Designing an antibody against region 4 of a Chitinophaga sigma-70

The target, region 4 of sigma-70 from Chitinophaga: MKETILDKKLQEIASSNWEQFVHLIGGEAIIKAKICLLRQNNHSYGEIKNRLGITEDRVRYGCAKCDTNKQSQ

The starting antibody Fv: VH: EVHLLESGGNLVQPGGSLRLSCAASGFTFSYYFMSWVRQAPGKGLEWVSGVFPEGGRADYADAVKGRFTITRDNSKNTLYLQMNSLRAEDTAIYYCAKDPGPYGDRSFSSWGQGTLVTVSS VL: DIQMTQSPSSLSASVGDRVTITCQASQDISHYLAWYQQKPGKAPELRIYDASRLHTGVPSRFSGSGSGTDFTFTISSLQPEDIATYYCQQDLLQPLTFGPGTKVDIK

A model of the two together, with the target as the first chain:
Amino acid sequence: MKETILDKKLQEIASSNWEQFVHLIGGEAIIKAKICLLRQNNHSYGEIKNRLGITEDRVRYGCAKCDTNKQSQ
Amino acid sequence: EVHLLESGGNLVQPGGSLRLSCAASGFTFSYYFMSWVRQAPGKGLEWVSGVFPEGGRADYADAVKGRFTITRDNSKNTLYLQMNSLRAEDTAIYYCAKDPGPYGDRSFSSWGQGTLVTVSS
Amino acid sequence: DIQMTQSPSSLSASVGDRVTITCQASQDISHYLAWYQQKPGKAPELRIYDASRLHTGVPSRFSGSGSGTDFTFTISSLQPEDIATYYCQQDLLQPLTFGPGTKVDIK
């Protein structure tokens, strides 16, 4: 595994300045990632909706794109 | 440097209304879950209301539902709490509070100094 | 709604003592727990988040542990500046809820 110089710099920003990282990536990407992480940690769709303050449809869409073992809820 | 400054606290009669403001600086306001937390004299902390990033959903404690409205103006970096039908039990210091990271968890890393609301005949 | 309780409601200890405060949630909240310190006349300050992580700038004598429903906050060696009321707070689900507080005094 070889990281590019750009990959290394991006990782450094993420670890040292989270707000700058969010600014570079965009809030939508962060929310999508958090939907996946919450789902992988066994949070229900209702819990994900409550925590992120997003619509149920947006939770379902994000989980479907992330979830390789679809809809075994 | 994160700074939160509440204003608008006053003495009002039961049934009256007040509007609280919280001026924010030092962070990208629209990215954060923002809350009002209150503390009655000599009592503990009580979460009142919060509003999600970008002007998202607002949530309320049961005790204030239907009477209080939280709003945010991201262009002015300001959080508001409209309080109607005020009761004696709403007497408290009202704090503005910010979560620790953008789109993050809802613990509160930064707090204002608070503004006192007194509801008394 | 998730109810939070704390024990004890108050305590007095000597400088250098180990102080332990407990917090219980009415349902499983995993690691979604924060601890706040509030000194008299001041706003609360975050000390611990995610049950066990120290907030930036918090002295290492503060620690937190637990998951699920039972949580512990510890000051390994009490200092005079630690006189305060300590609150736990669950941040799993709205409405967000705080424990009733534990007042810590020095003998």

The site includes a helical stretch from Trp18 to Lys34 and a neighbouring patch from Asn41 to Ile54, part helix and part loop. Binder residues are marked HC (heavy chain) or LC (light chain) and numbered sequentially along each chain; unmarked residues are the target's. All structures and binding outcomes here come from computation, not measurement. Each step alters the incumbent, the best design so far.

Q: Step 1 makes LC L92Y and L93K in CDR-L3. LC Leu92 hydrogen-bonds through its backbone to Arg51, and LC Leu93 rests on Glu47 and Asn50. Does the variant at least match the incumbent?

A: No, it is predicted to fall short. The tyrosine bonds to Glu47 instead of Arg51, the lysine finds no steady partner, and LC Gln94 loses its backbone bond to Asn50. The loop's backbone grip may matter more than one new side-chain bond.

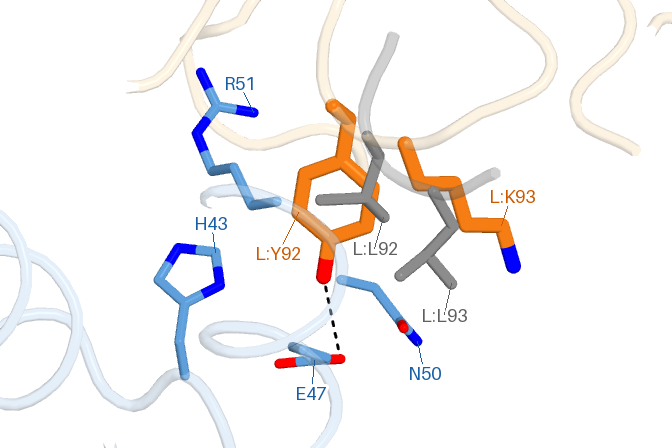
LC L92Y and L93K near Glu47, Asn50 and Arg51, with old side chains gray, new ones orange and target residues blue. The close-ups each come from a single predicted structure, whose polar contacts are dashed; the text goes by what most predictions agree on, which may be fewer bonds.

Q: Step 2 makes HC Y31E and Y103Q. HC Tyr31 (CDR-H1) lies on Glu19 and Val22 and bonds to His23; HC Tyr103 (CDR-H3) covers Val22, Gly27 and Ile31, its backbone bonding to Lys34. Is this a weaker or stronger partner?

A: Much weaker, by prediction, with no reliable pose. Polar replacements probably cover this largely nonpolar surface poorly, and the glutamate may repel Glu19.

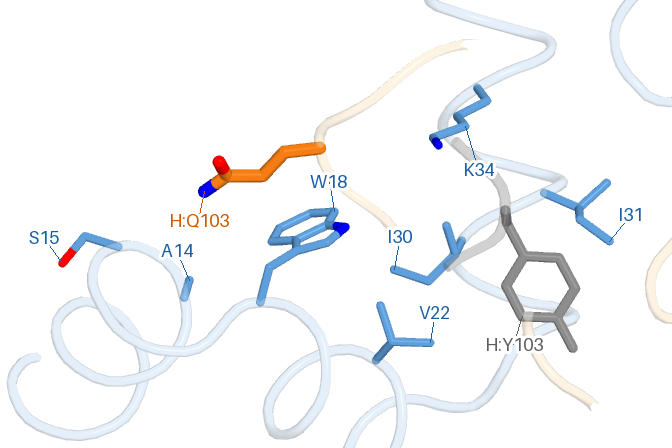
HC Y103Q laid onto the earlier pose, near Val22, Ile31 and Lys34.

Q: Step 3 makes HC F52H and R106L. HC Phe52 (CDR-H2) lies against Arg51, Leu52 and Gly53; HC Arg106 (CDR-H3) bonds to Asn50 and presses on Arg51. Is the variant expected to bind less well than the incumbent?

A: No, better binding is predicted, and both changes are kept. The histidine still packs and adds a bond to the Leu52 backbone, while the leucine touches Arg51 without bringing a like charge. Either could outweigh the hydrogen bonds lost, including those of HC Arg57.

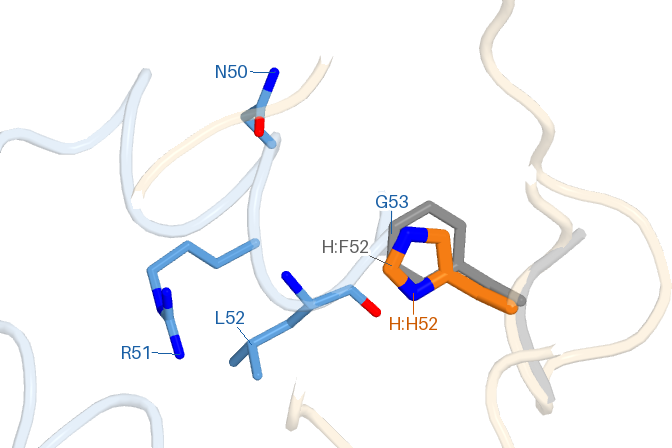
HC F52H beside Arg51, Leu52 and Gly53.

Q: Step 4 makes HC P102G and L106S in CDR-H3, where the proline sits on Trp18 and Val22 and the leucine on Arg51. Does this cost any binding?

A: Yes, a large loss is predicted, and no dependable pose emerges. Both changes remove nonpolar surface, and glycine probably loosens the loop.

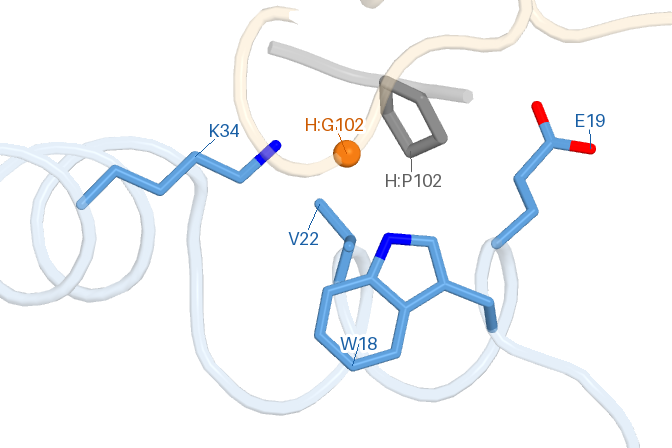
HC P102G laid onto the earlier pose, near Trp18 and Val22.

Q: Step 5 makes HC L106N and LC L93Q, replacing the leucines against Arg51 and against Glu47 and Asn50, respectively. How is binding affected?

A: Very negatively, the prediction says, and the pose is uncertain. Amides may be poor substitutes for leucine even here, since long charged side chains offer carbon stems to pack against.

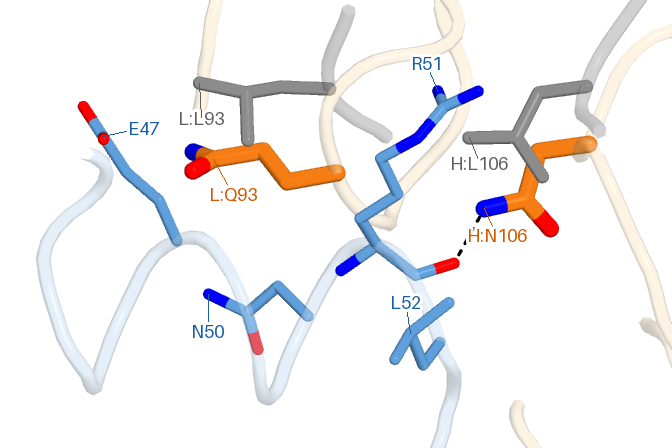
LC L93Q and HC L106N near Glu47, Asn50 and Arg51.

Q: Step 6 makes HC Y31H and H52S. The tyrosine contacts Glu19, Val22 and His23; the histidine holds Leu52 and Gly53. Is the variant at least as good as the incumbent?

A: No, it is predicted to fall far short, without a trustworthy pose. Shorter side chains may leave gaps on both halves of the site.

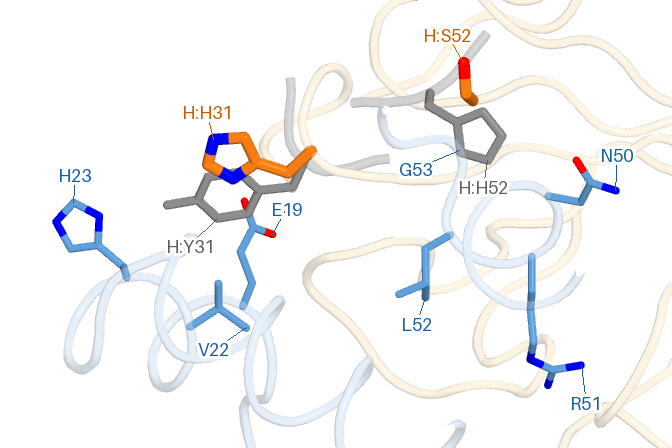
HC Y31H and H52S near Val22, His23, Leu52 and Gly53.

Q: Step 7 makes HC L106G and LC Y32F. The leucine touches Arg51; the tyrosine, in CDR-L1, packs against Arg51 and His43 and bonds to the latter. Weaker partner or stronger?

A: Far weaker in the model, which cannot place it with confidence. Losing the leucine's bulk, the tyrosine's hydroxyl or both could be responsible.

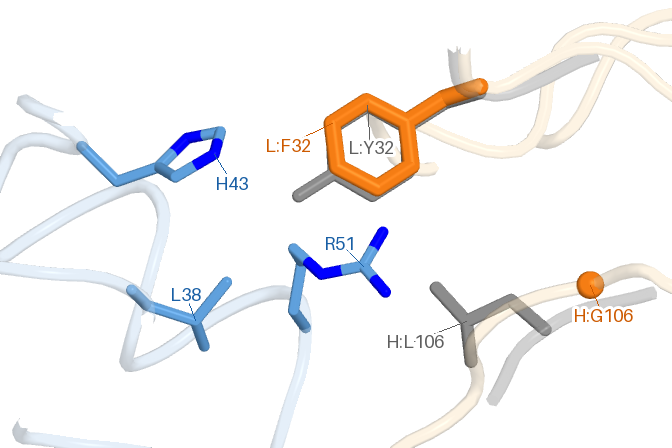
LC Y32F and HC L106G laid onto the earlier pose, near His43 and Arg51.

Q: Step 8 makes HC T28I and LC S30R. The threonine (CDR-H1) bonds to Glu19 by backbone and side chain; the serine (CDR-L1) has no steady contact. Is poorer binding expected?

A: No, better binding is expected, and this becomes the incumbent. The isoleucine keeps the backbone bond and packs against Glu19 and His23. The arginine reaches His43 and the backbone of Asn41 and Asn42. Each widens the footprint, though their shares of the gain are unknown.

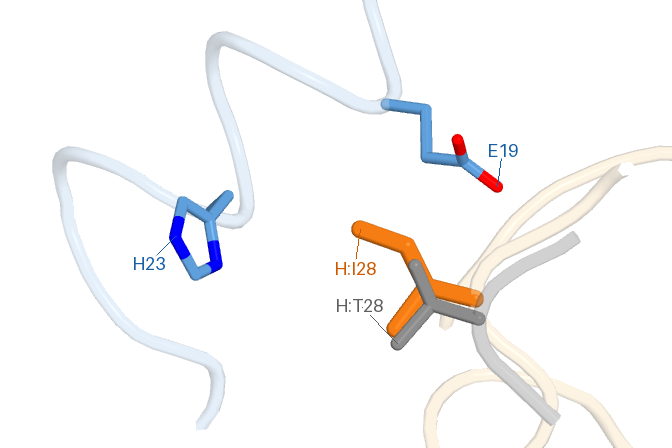
HC T28I beside Glu19 and His23.

Q: Step 9 makes HC G104S, LC H31Y and LC L93E. The glycine (CDR-H3) grazes Lys34, the histidine (CDR-L1) has no steady partner, and the leucine rests on Glu47 and Asn50. Is there a cost?

A: Yes, predicted binding drops. The serine grazes Lys34 and the tyrosine Asn41, but the glutamate holds nothing and LC Gln94 loses its backbone bond to Asn50. This echoes step 1: either charge at LC position 93 seems to forfeit the leucine's packing.

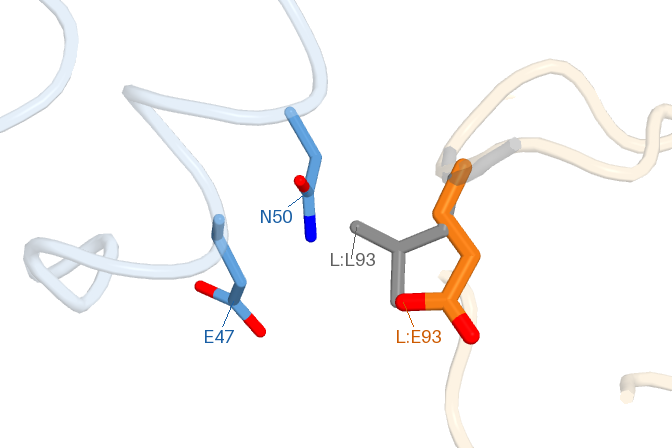
LC L93E beside Glu47 and Asn50.

Q: Step 10 makes HC Y32A and LC Q94Y. The tyrosine (CDR-H1) touches and bonds to Glu19; the glutamine (CDR-L3) hydrogen-bonds with Asn50. What happens to binding?

A: It is predicted to suffer badly. The alanine loses Glu19, the new tyrosine merely leans on Asn50, and HC Pro102 leaves Trp18. Removing polar anchors on both sides probably lets the binder shift.

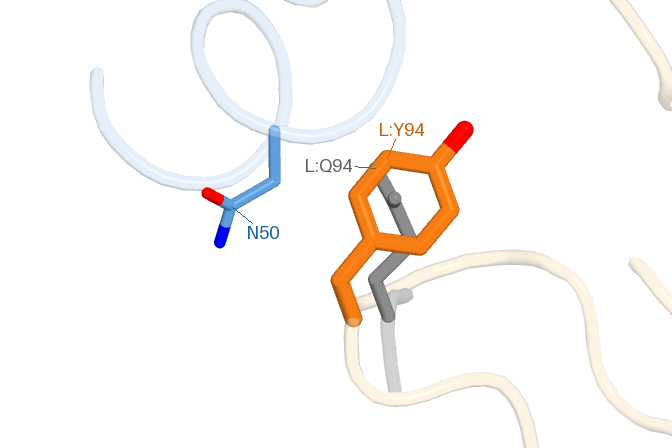
LC Q94Y beside Asn50.

Q: Step 11 makes the reversions HC H52F and LC R30S. The histidine now bonds to the Arg51 backbone and lies on Leu52 and Gly53; the arginine holds Asn41 through His43. Does this meet the incumbent's standard?

A: No, predicted binding falls short. Phenylalanine packs but cannot hydrogen-bond with its ring, serine makes no steady contact, and LC Leu92 loses Arg51. The missing bonds to the target's backbone are a plausible cause.

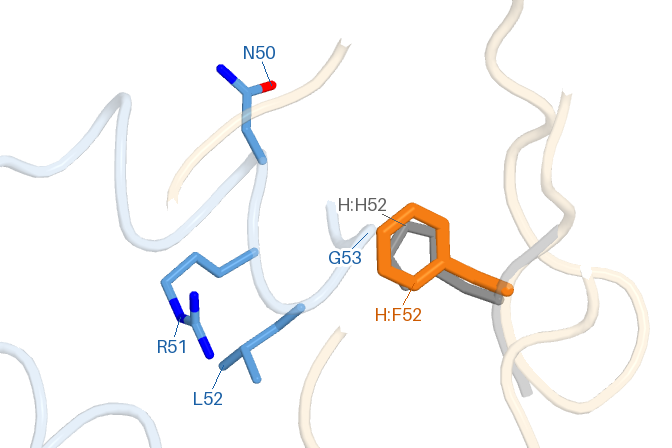
HC H52F beside Arg51, Leu52 and Gly53.

Q: Step 12 makes HC H52F, HC E54D and LC Y32F. The histidine bonds to the Arg51 backbone, the glutamate (CDR-H2) has no steady contact, and the tyrosine bonds to His43. Is the partner weaker or stronger?

A: Much weaker, as modelled. Both phenylalanines pack without those bonds, the aspartate stays free, and CDR-L3 loses backbone bonds to Asn50 and Arg51. A new salt bridge from LC Asp91 to Arg51 does not compensate, suggesting that these rings need their polar groups.

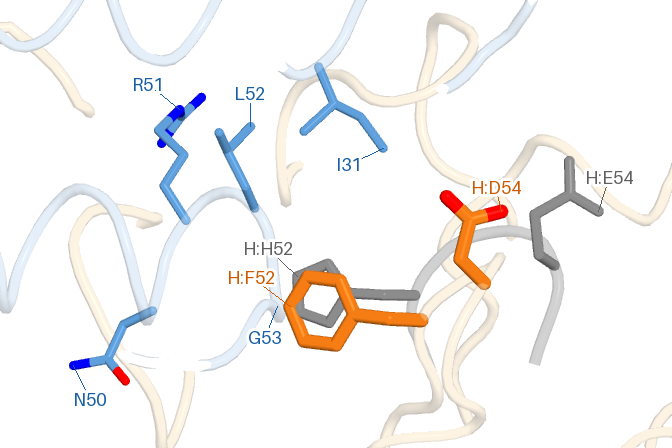
HC H52F and E54D near Arg51, Leu52 and Gly53.

Q: Step 13 makes HC G104S and L106T, whose old residues lightly touch Lys34 and Arg51, respectively. Is the variant predicted to bind less well than the incumbent?

A: Yes, it is predicted to bind far less well. The serine still grazes Lys34, the threonine loses Arg51, and HC Pro102 slides off Trp18 and Val22. Every smaller or more polar replacement for HC Leu106 has fared badly, though never alone, so the leucine may help seat the loop.

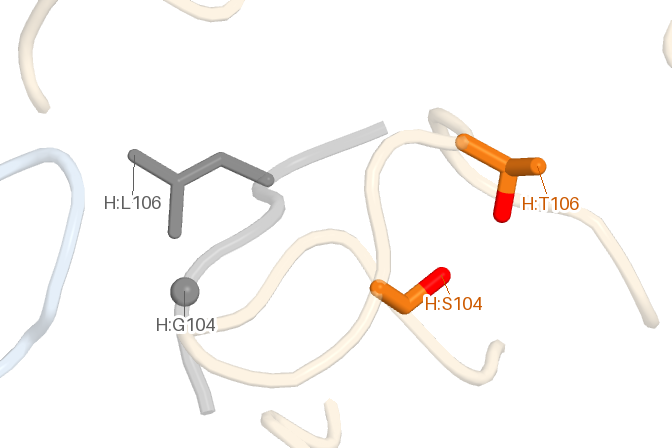
HC G104S and L106T, with the old binder laid onto the new pose and no target residue close enough to draw.

Q: Step 14 makes HC G101F and LC R30L. The glycine (CDR-H3) has no steady contact; the arginine engages Asn41, Asn42 and His43. Does this cost anything?

A: No, predicted binding holds about level, and the incumbent stays. The phenylalanine finds no partner and the leucine only brushes His43. The arginine's bonds thus look dispensable, unless the phenylalanine compensates in a way the contacts do not show.

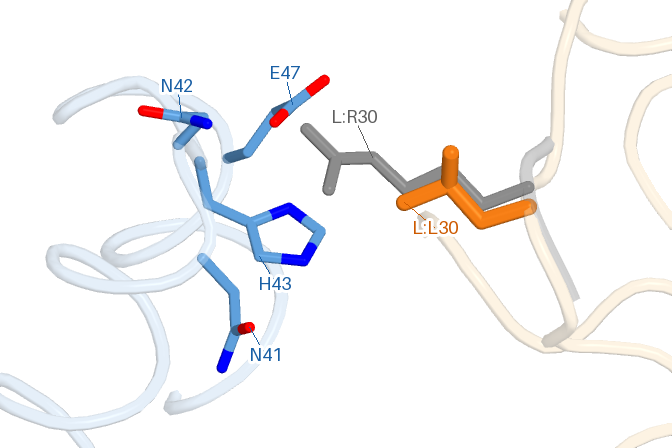
LC R30L near Asn41, Asn42 and His43.

Q: Step 15 makes HC G104S, LC D91S and LC Q94T. The glycine grazes Lys34; in CDR-L3, the aspartate's backbone bonds to Arg51 and the glutamine bonds with Asn50. How does binding respond?

A: Positively, by prediction, and all three changes carry forward. LC Ser91 keeps the backbone bond, LC Thr94 holds Asn50 by backbone and side chain, and HC Ser104 brushes Lys34, Arg51 and Leu52. HC Asp105 gains a salt bridge to Lys34, and HC Arg57 bonds to the backbone of Asn50 and Gly53. Small polar residues may let the loops settle better, but HC G104S also appeared in losing steps, and no single change can be credited.

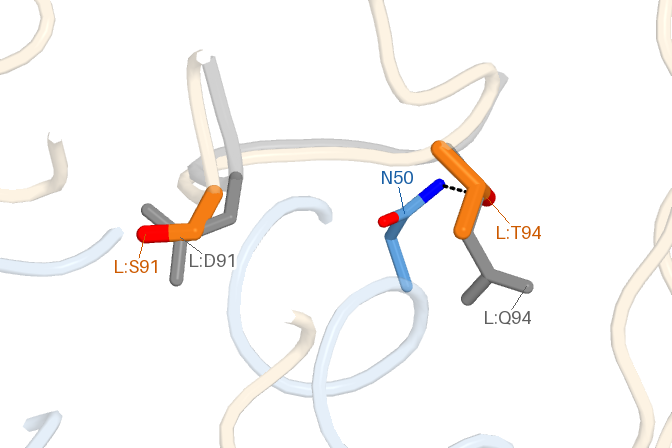
LC Q94T and D91S, with Asn50 shown.

Q: Step 16 makes LC H31Y and L92F. The histidine has no steady contact, and the leucine's backbone bonds to Arg51. Does the variant clear the incumbent's bar?

A: Yes, it is predicted to roughly match it, without replacing it. The tyrosine stays free, while the phenylalanine keeps the bond and adds packing on Glu47 and Arg51. That extra contact apparently buys little.

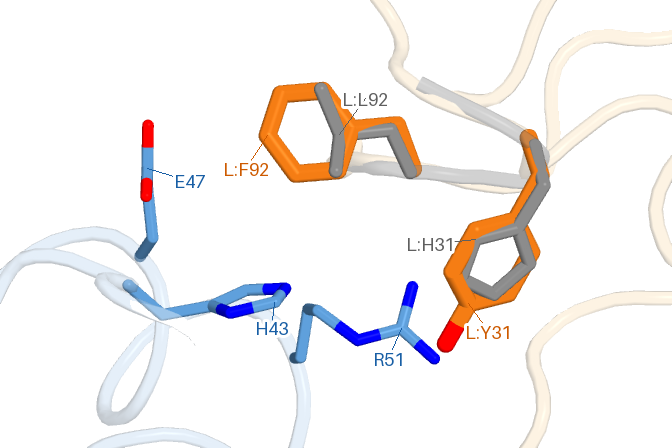
LC L92F and H31Y near His43, Glu47 and Arg51.

Q: Step 17 makes HC S107L (CDR-H3) alongside LC H31Y and L92F. Of the old residues, only the leucine has a steady contact, its backbone bond to Arg51. A weaker or stronger partner?

A: Apparently neither, in the model, so the incumbent remains. The new leucine finds no partner, the tyrosine brushes Asn41, and the phenylalanine keeps the bond and touches Glu47. HC His52 loses its bond to Leu52 without evident net cost.

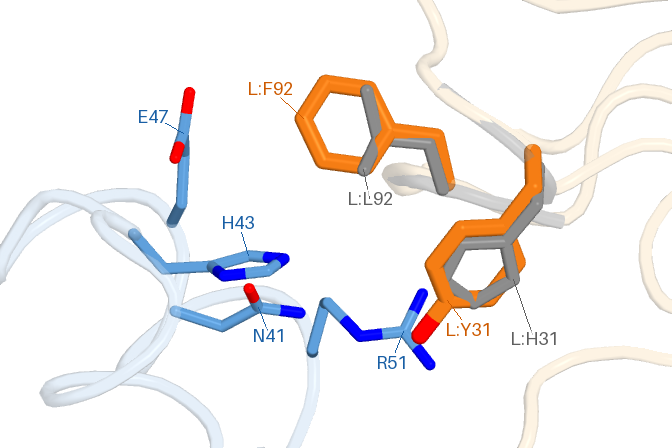
LC L92F and H31Y near Asn41, Glu47 and Arg51.

Q: Step 18 makes HC Y103E and LC L92T. The tyrosine covers Val22, Gly27, Ile30 and Ile31, with a backbone bond to Lys34; the leucine's backbone bonds to Arg51. Is the variant expected to bind less well?

A: Yes, its predicted binding is much weaker. The threonine preserves its bond, but the glutamate has no steady contact and neighbouring heavy-chain contacts slip. As in step 2, stripping the ring from a nonpolar patch is the likely cause.

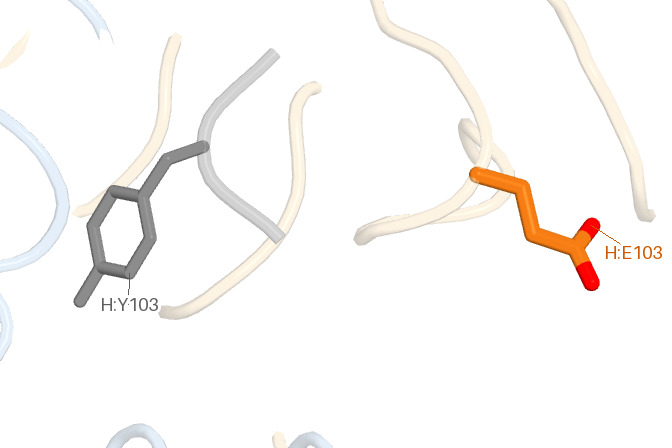
HC Y103E, with the old binder laid onto the new pose and no target residue close enough to draw.

The best design is that of step 15, carrying HC T28I, F52H, G104S and R106L with LC S30R, D91S and Q94T. It has a confidently modelled interface and is predicted to bind far better than the start.

Its sequence: VH: EVHLLESGGNLVQPGGSLRLSCAASGFIFSYYFMSWVRQAPGKGLEWVSGVHPEGGRADYADAVKGRFTITRDNSKNTLYLQMNSLRAEDTAIYYCAKDPGPYSDLSFSSWGQGTLVTVSS VL: DIQMTQSPSSLSASVGDRVTITCQASQDIRHYLAWYQQKPGKAPELRIYDASRLHTGVPSRFSGSGSGTDFTFTISSLQPEDIATYYCQQSLLTPLTFGPGTKVDIK

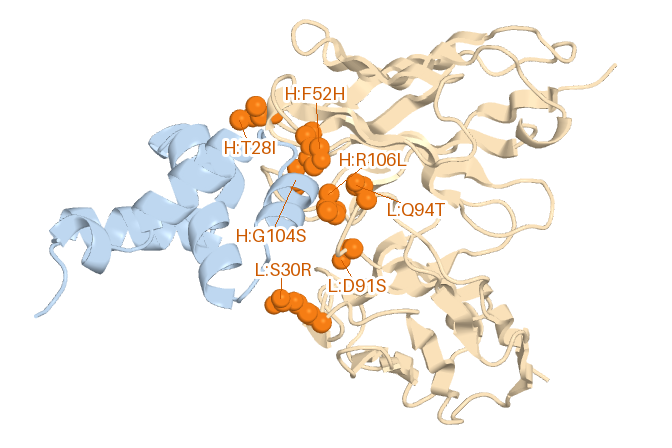
The final complex, with the target pale blue, the binder pale orange and side chains that differ from the start as orange spheres.

What does this target want? Since changes always came in groups, each preference is an inference. On the helical side, the predictions favor nonpolar cover for Trp18, Val22, Ile30 and Ile31 from HC Pro102 and Tyr103, with HC Ile28, Tyr31 and Tyr32 around Glu19 and His23, and HC Asp105 opposite Lys34.

From His43 to Gly53, they favor rings that can also hydrogen-bond (HC His52, LC Tyr32), leucines at HC 106 and LC 93, and small polar residues at LC 91 and 94, with CDR-L3's backbone bonds to Asn50 and Arg51 intact. LC 30 appears to accept arginine or leucine, and LC 92 leucine or phenylalanine. The predictions argue against polar substitutes for HC Tyr103, shrinking the CDR-H1 tyrosines or HC Leu106, charge at LC 93, and phenylalanine in place of the hydrogen-bonding rings.